The target is a DUF5678 domain-containing protein from Bacillales, and the binder is a nanobody, numbered sequentially along the chain.

Target sequence: MNWEDVRQAFPKHWVLIEATGAYTNGQSERILEEITPLKKFSNSPEAMRAYQEIHREEPNRELYVLHTSRKRPNIIEKKRVGVRR

Starting design: QVQLQESGGGLVQAGGSLRLSCAASGRSLSLFTMGWFRQAPGKEREFVAAIIPLNDSTYDADSVKGRFAISRDNAKNTVYLQMNSLKPEDTAVYYCAAVYGSRNSFGEENFRYWGQGTQVTVSS

In silico complex, binder last:
């Protein structure tokens, strides 16, 4: 799935997603080409707790918490995985 | 870490039913794709059924469609496999498996956490 597919499937939700295909462009923007939505949430505290649990147990997975109201993820690569709104 | 323990296996006559349980400890199952796999003697372990956390969608192998149903009870932190219309070909060790997040492909290499298995034997 791409981000627009996720937005259409889960409108007005916080989502925890995994980037399964991504690259960083010349402007340090992380471009997500393939996304697997892991779980949806109605609020950001629950989404953040889920992110933190998975990151602790499986730190090599590229995970994001995003609200599907965002048209674009707008992720800047700074060697971290985290919440974007 | 999540720890998984299967139960409910046993001997049953063809045409009969069994319900397998997979109790989880250490972590809530609410973030996991849960799956059932089985391995018959001399064969490779094969996918049976899965349930994903995104929307509780279920996925079944063709060999068990219409006969087996996976379900989840988050309050009991347990996953079930209801097995109906059992056949001798269903004889196997059944394994519960887990991986964080939703999946759209259910190869055994995609699952990270495994139970020890429970024997199901279907007599003719």
């Amino acid at each position: 799935m791409n981000w627009e597919d996720v937005r259409q499937a889960f409108p007005k939700h916080w989502v925890l997603i995994e980037a399964t295909g991504a690259y960083t462009n010349g402007q340090s923007e992380r471009i997500l080409e393939e996304i697997t939505p892991l779980k949806k949430f109605s609020n950001s505290p629950e989404a953040m707790r889920a992110y933190q649990e998975i990151h602790r147990e499986e730190p090599n997975r590229e995970l994001y918490v995003l609200h599907t109201s965002r048209k674009r993820p707008n992720i800047i690569e700074k060697k971290r995985v985290g919440v974007r709104r | 870490q999540v720890q998984l323990q299967e139960s409910g296996g046993g001997l049953v006559q063809a045409g009969g039913s069994l319900r397998l349980s997979c109790a989880a400890s250490g972590r809530s199952l609410s973030l996991f794709t849960m799956g059932w796999f089985r391995q018959a003697p001399g064969k490779e372990r094969e996918f049976v059924a899965a349930i994903i956390p995104l929307n509780d969608s279920t996925y079944d192998a063709d060999s068990v469609k219409g006969r087996f149903a996976i379900s989840r009870d988050n309050a009991k932190n347990t996953v079930y496999l209801q097995m109906n219309s059992l056949k001798p070909e269903d004889t196997a060790v059944y394994y519960c498996a887990a991986v964080y997040g939703s999946r759209n492909s259910f190869g055994e290499e995609n699952f990270r956490y495994w139970g020890q298995g429970t024997q199901v034997t279907v007599s003719s």

Every structure and effect described here was computed by a prediction model, and none has been confirmed by experiment.

### Variant 1: L31S + V99I + R103S

In the working design, at this point the starting design, CDR1 residue L31 packed against the target's K39, A50 and E53. In CDR3, V99 lightly touched the target's R61, and R103 sat near that same arginine with like charge. The combination was computed to be strongly unfavorable, and the binder's placement became unreliable. Serine is smaller and more polar than leucine, so lost greasy packing at 31 may have contributed, though the edits were not separated.

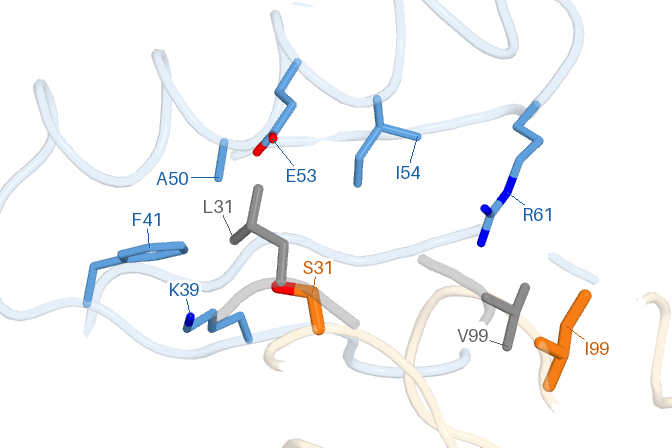
Close-up of L31S and V99I, with the old side chains gray, the new ones orange and target residues, including K39, A50, E53 and R61, blue. These views use one predicted model apiece and draw its polar contacts as dashes; some don't hold up in repeat predictions, and the text doesn't count them.

### Variant 2: S102G

S102, in CDR3, paired backbone to backbone with the target's L38, packed on it, and also hydrogen-bonded to its backbone through the serine side chain. The edit was computed to be favorable, and G102 was carried forward. Glycine kept only light contact with E18, T36, L38 and R61 of the target. Elsewhere, binder L54 gained backbone pairing with L38, G101 a backbone hydrogen bond to R61, and L31 packing on I54, while R112 lost its packing on E58. Glycine's small size may have let the neighbors settle closer.

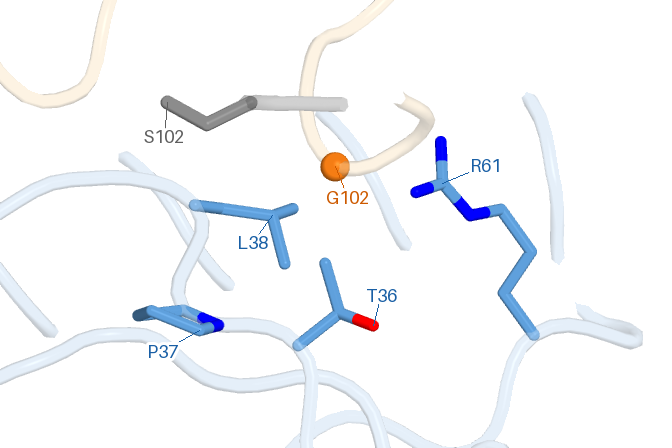
Close-up of S102G near the target's T36, P37, L38 and R61.

### Variant 3: S30L + P53A + L54F + R103Y

S30 made a backbone hydrogen bond to the target's K39, and P53 grazed L38 and K39. L54, in CDR2, packed on F10, P37, L38 and K39 and paired with L38 through its backbone; R103 still sat near R61. This variant was expected to be a weaker binder, and the working design stayed as it was. F54 reached K40 as well but lost the pairing with L38, and G101 lost its bond to R61. L30 and A53 both had backbone hydrogen bonds to K39, while Y103 found no lasting partner. The bulk of phenylalanine may have disturbed the strand contact, but four edits changed together.

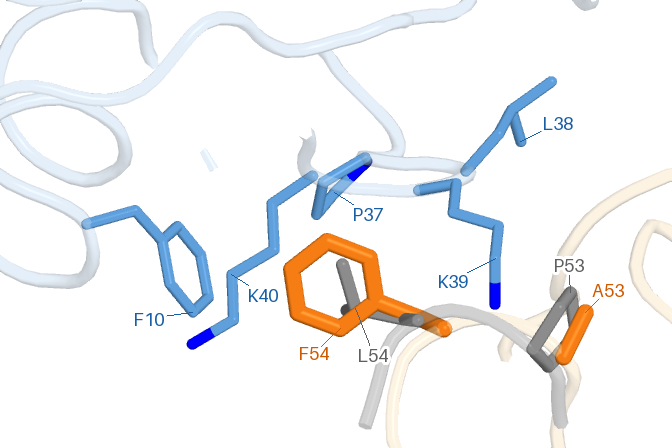
Close-up of P53A and L54F near the target's F10, P37, L38, K39 and K40.

### Variant 4: S30D

Here S30 changed alone; its contact with the target's K39 ran through the backbone. The edit was computed to be essentially neutral, and it was not kept. D30 held the backbone bond and added a salt bridge to K39, and binder R103 formed one with the target's E18, but L31 lost its packing on K39. The new charge pairing may have been offset by that lost packing.

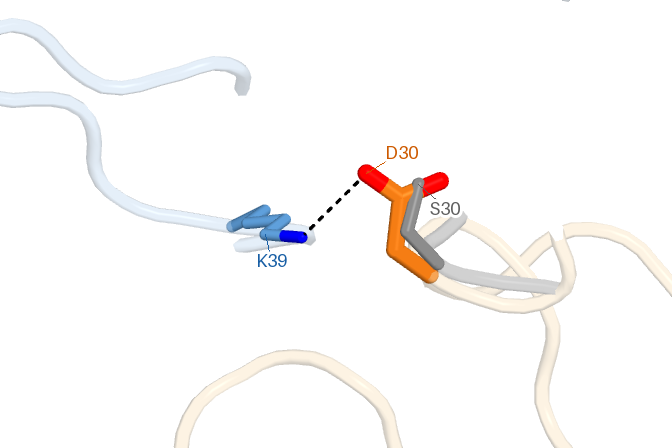
Close-up of S30D beside the target's K39.

### Variant 5: S30A + L54I + Y100E + G102S

Y100, in CDR3, hydrogen-bonded to the target's E53, packed on E53, I54, E57 and E58, and made a backbone hydrogen bond to R61. L54 lay on the F10, P37, L38 and K39 patch, S30 held K39 by its backbone, and G102 made only light contact. The variant was expected to be a much weaker binder, so the working design was unchanged. No dependable placement emerged. Glutamate at 100 would put a negative charge among the target's glutamates, a plausible source of repulsion, although the other edits may have shared in the loss.

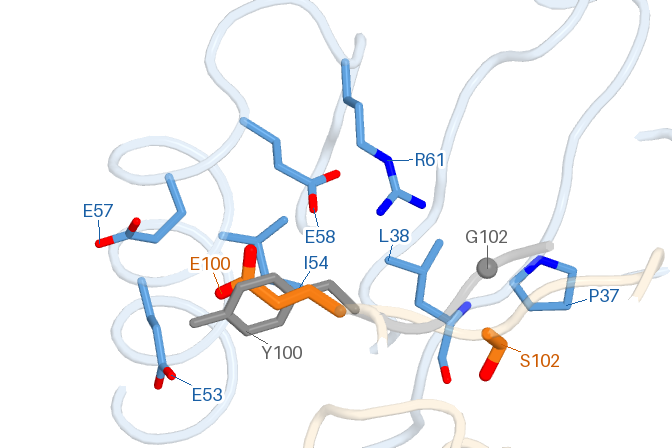
Close-up of Y100E and G102S, laid onto the earlier design's pose, near the target's L38, E53, I54, E57, E58 and R61.

### Variant 6: R103P

R103 offered the target little except a like charge near R61. Replacing it with proline was nevertheless computed to be unfavorable, and arginine stayed. P103 had no lasting target contact. Removing a like-charged neighbor might have been expected to help, so the contacts do not explain this result.

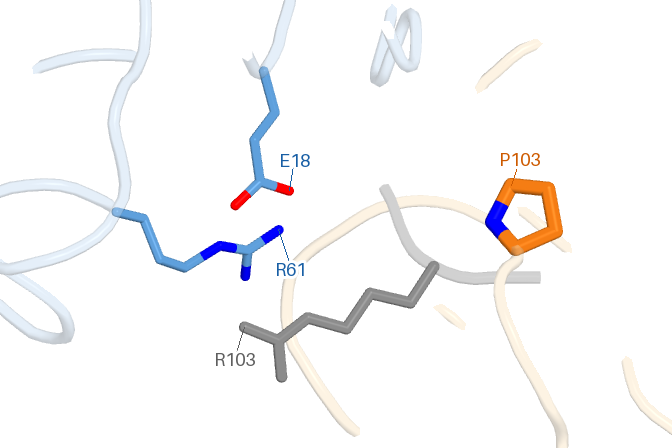
Close-up of R103P near the target's E18 and R61.

### Variant 7: N55D + G101S + R103P

N55, in CDR2, had no settled target contact; G101 made a backbone hydrogen bond to R61; and R103 was again the arginine close to R61. Together these edits were computed to be favorable, and all three entered the working design. S101 kept the bond to R61, packed on L38 and used its side chain to hydrogen-bond to L38's backbone. P103 now lightly touched E18, T20 and T36, while D55 still met nothing. Serine's small polar side chain may have suited the strand, but the edits were not tested apart, and R103P alone had been unfavorable before.

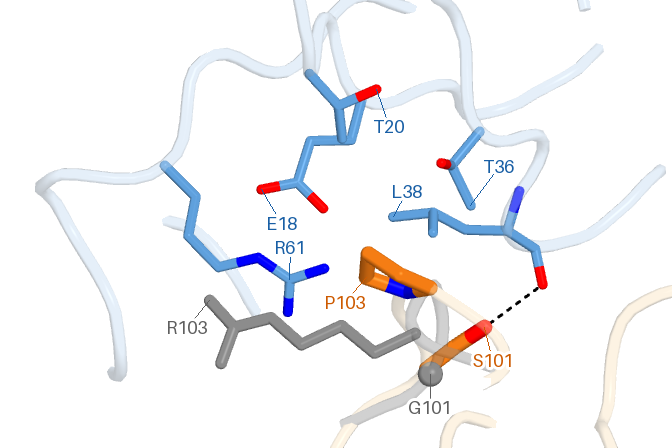
Close-up of G101S and R103P near the target's E18, T20, T36, L38 and R61.

### Variant 8: S30D

The aspartate returned in the new background, where S30 still held the target's K39 through its backbone. Again the edit was computed to make no real difference, and serine stayed. D30 kept the backbone bond, this time without a salt bridge. A contact made by the backbone may simply be insensitive to this side-chain change.

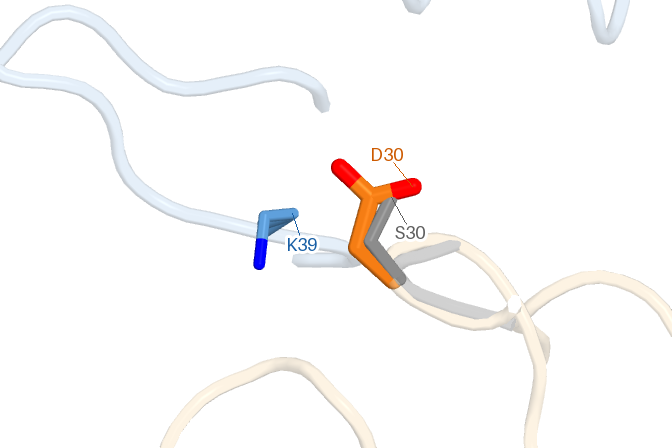
Close-up of S30D beside the target's K39.

### Variant 9: S30K + L54M + Y100L

S30 bonded to K39 through its backbone, L54 covered F10, P37, L38 and K39 while pairing with L38, and Y100 hydrogen-bonded to E53 and packed along the target helix. The variant was expected to be a much weaker binder and was dropped, with no trustworthy arrangement at the interface. Leucine cannot replace tyrosine's side-chain hydrogen bond, which may be part of the reason.

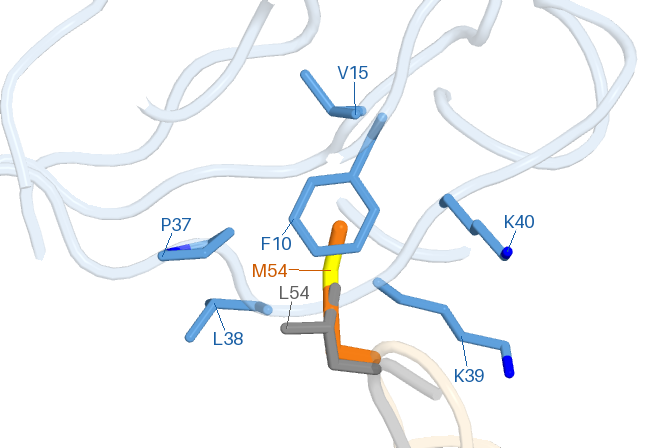
Close-up of L54M near the target's F10, V15, P37, L38, K39 and K40.

### Variant 10: L29I

L29, in CDR1, had no settled contact with the target. The edit was computed to be neither favorable nor unfavorable to any real degree, and leucine stayed. I29 made no contact either, though binder R27 again came near the target's like-charged R56. The two side chains are similar in size and greasiness, consistent with the small effect.

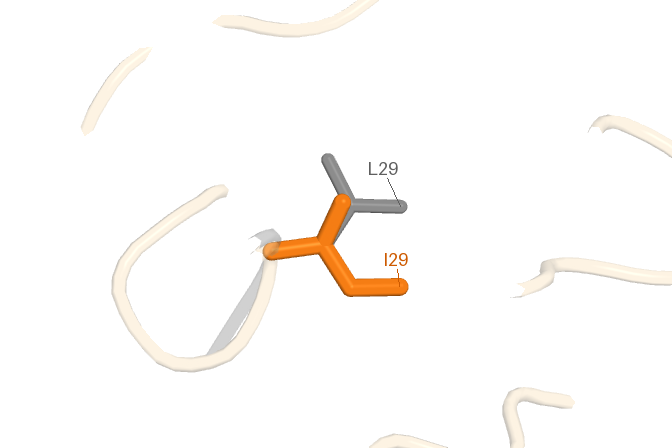
Close-up of L29I, with no target residue near enough to be drawn.

### Variant 11: P53W + L54Y + P103Y

P53 touched L38 and K39 lightly, L54 packed on the target's greasy patch and paired with L38, and P103 brushed E18, T20 and T36. Introducing three aromatic residues was computed to be strongly unfavorable, so none was kept. The binding arrangement was no longer predicted with confidence. The added bulk may have been too much for these close contacts, though no one edit can be blamed.

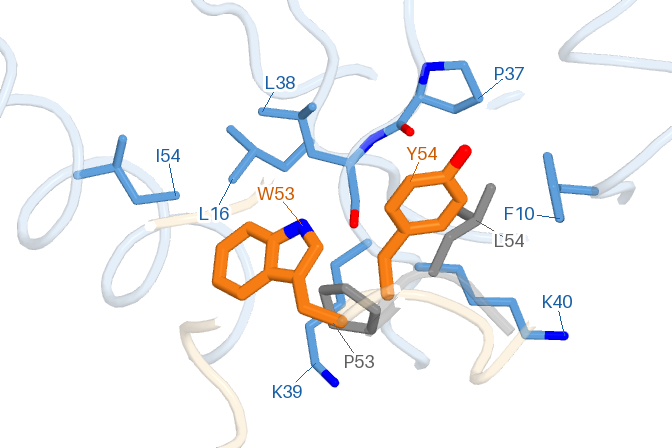
Close-up of P53W and L54Y, laid onto the earlier design's pose, near the target's F10, P37, L38, K39 and K40.

### Variant 12: L54F + Y100L + G102S

L54 and Y100 held the strand and helix contacts already described, while G102 lay lightly against E18, T36, L38 and R61. This variant was expected to be a far weaker binder, and the working design stood. Its pose could not be trusted. As before, leucine at 100 lacks the polar group that tyrosine offered E53, but the other two edits leave the cause open.

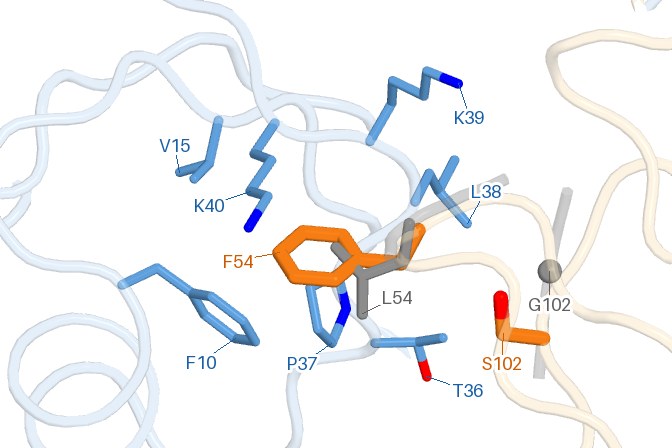
Close-up of L54F and G102S near the target's F10, T36, P37, L38, K39 and K40.

### Variant 13: S30Y + L54F + S101R

S30 held K39 by its backbone, L54 packed and paired along the strand, and S101 contacted L38 while its backbone bonded to R61. The combination was computed to be strongly unfavorable and was not kept; the predicted placement was unreliable. Arginine at 101 would bring positive charge toward the target's R61, so repulsion is one possible contributor.

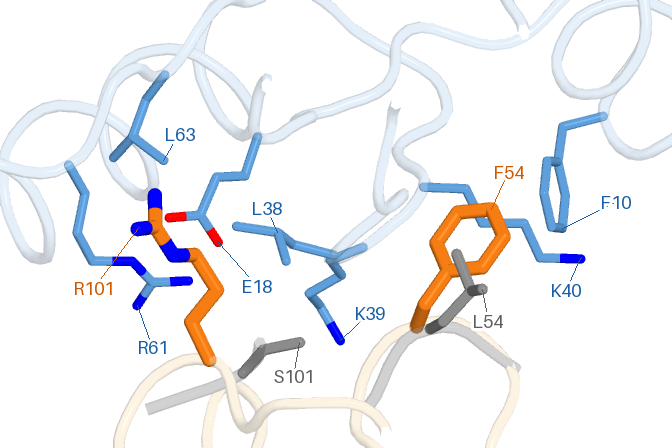
Close-up of L54F and S101R, laid onto the earlier design's pose, near the target's F10, E18, L38, K39, K40 and R61.

### Variant 14: S101N

This edit tested S101 alone, where the side chain packed on L38 and hydrogen-bonded to its backbone, and the residue's own backbone reached R61. Asparagine was expected to give a much weaker binder, and serine remained. The model lost confidence in the pose. Asparagine is also polar, so its larger size may be the problem.

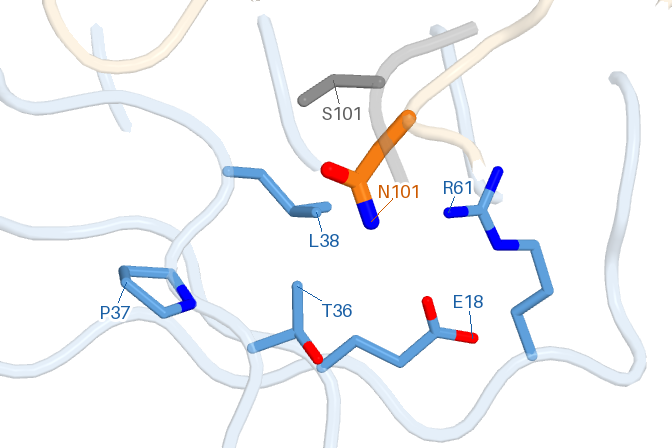
Close-up of S101N near the target's E18, T36, P37, L38 and R61.

### Variant 15: F32R

F32, in CDR1, only grazed the target's E53. Arginine there was computed to be strongly unfavorable, and phenylalanine stayed. Yet R32 formed a salt bridge with E53. The target contacts therefore do not explain the loss; phenylalanine may matter more within the binder itself.

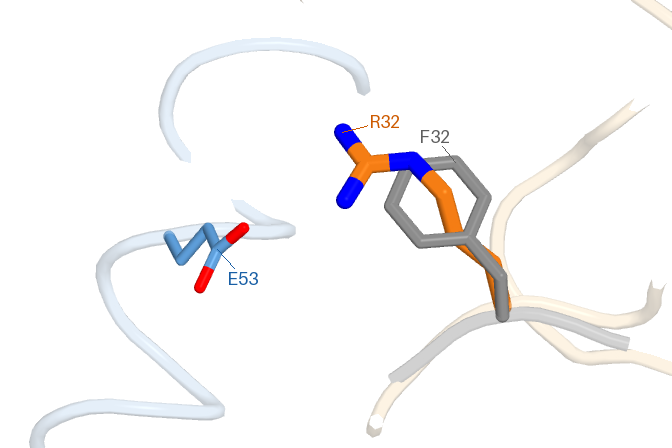
Close-up of F32R beside the target's E53.

### Variant 16: T33D + L54I + V99R + S105P

T33, V99 and S105 had no settled target contacts, whereas L54 packed on F10, P37, L38 and K39 and paired with L38. Together the edits were computed to be favorable, and all four were carried forward. I54 kept those contacts and added K40. P103 now packed firmly on E18, T20 and T36, although S101 lost its side-chain bond to L38. The other three new residues still made no lasting contact. Isoleucine preserved the greasy character at 54, but the gain cannot be assigned to any one edit.

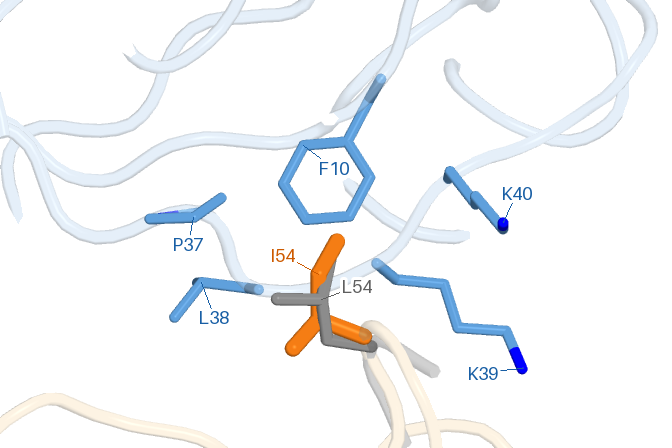
Close-up of L54I near the target's F10, P37, L38, K39 and K40.

### Variant 17: R27F + I54M + Y100R + S101F

R27 formed salt bridges with the target's E53 and E57, I54 packed and paired on the strand, Y100 gripped the helix, and S101 packed on L38 with a backbone bond to R61. The variant was expected to be a much weaker binder and was rejected. F27 lost its target contacts, and M54 kept its packing but not its pairing. R100 gained a salt bridge to E57, and F101 packed on L38 and I54 but lost R61; L31 also let go of E53 and I54. Losing R27's charge pairing may have contributed.

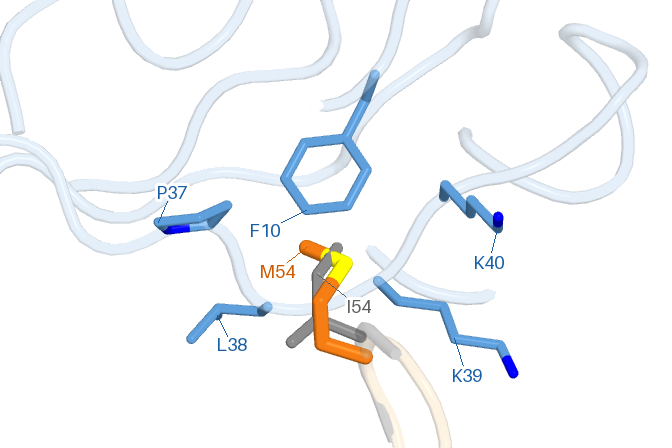
Close-up of I54M near the target's F10, P37, L38, K39 and K40.

### Variant 18: F32M + Y100P + P103R

F32 lightly touched E53, Y100 bonded to E53 and packed on E53, I54, E57 and E58, and P103 packed on E18, T20 and T36. The combination was computed to be strongly unfavorable, leaving the working design intact and the variant without a credible pose. Proline cannot supply tyrosine's aromatic surface or side-chain hydrogen bond, a likely but unisolated part of the loss.

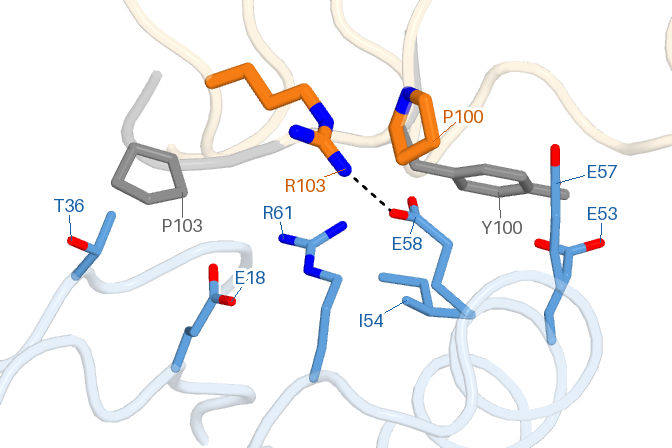
Close-up of Y100P and P103R near the target's E18, T36, E53, I54, E57, E58 and R61.

### Variant 19: S101K

S101 packed on L38 and bonded to R61 through its backbone. Lysine alone was expected to make a much weaker binder, and serine was retained. K101 kept both contacts, but I54 lost its pairing with L38 and its packing on K40, and P103 lost E18. A longer, positively charged side chain near R61 may have disturbed the surroundings.

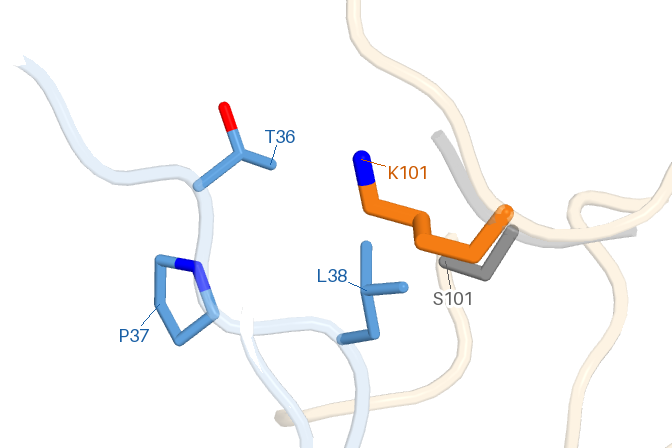
Close-up of S101K near the target's T36, P37 and L38.

### What this target wants from a binder

The best design overall was variant 16, computed to be far more favorable than the starting design.

Final design: QVQLQESGGGLVQAGGSLRLSCAASGRSLSLFDMGWFRQAPGKEREFVAAIIPIDDSTYDADSVKGRFAISRDNAKNTVYLQMNSLKPEDTAVYYCAARYSGPNPFGEENFRYWGQGTQVTVSS

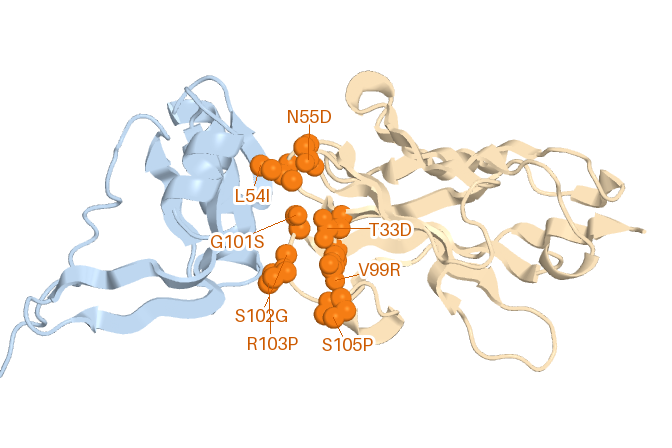
The whole final complex, with the target pale blue, the binder pale orange and side chains that differ from the start shown as orange spheres.

The predictions favor a binder that grips two surfaces: the strand around L38 and the acidic helix bearing E53 and E57. At 54, a compact greasy residue, leucine or isoleucine, suits F10, P37 and L38; phenylalanine, tyrosine and methionine appeared only in losing combinations. At 100, keep tyrosine for the helix: glutamate, leucine, arginine and proline all accompanied large losses, though never alone. R27 complements the helix's negative charge, and L31 gives it greasy contact, but their replacements were tested only in groups.

Position 101 calls for something small. Serine arrived in a favorable group, while asparagine and lysine each failed alone. Glycine at 102 was favorable by itself. Proline at 103 depends on context: unfavorable alone at first, it later sat in favorable combinations and packed on E18, T20 and T36. Position 30 contacts K39 through its backbone and tolerated aspartate twice without benefit. F32 should stay, since arginine there was strongly unfavorable despite a new salt bridge. Above all, avoid bulk or added positive charge at 101, and don't count on one new contact to make up for a disturbed interface.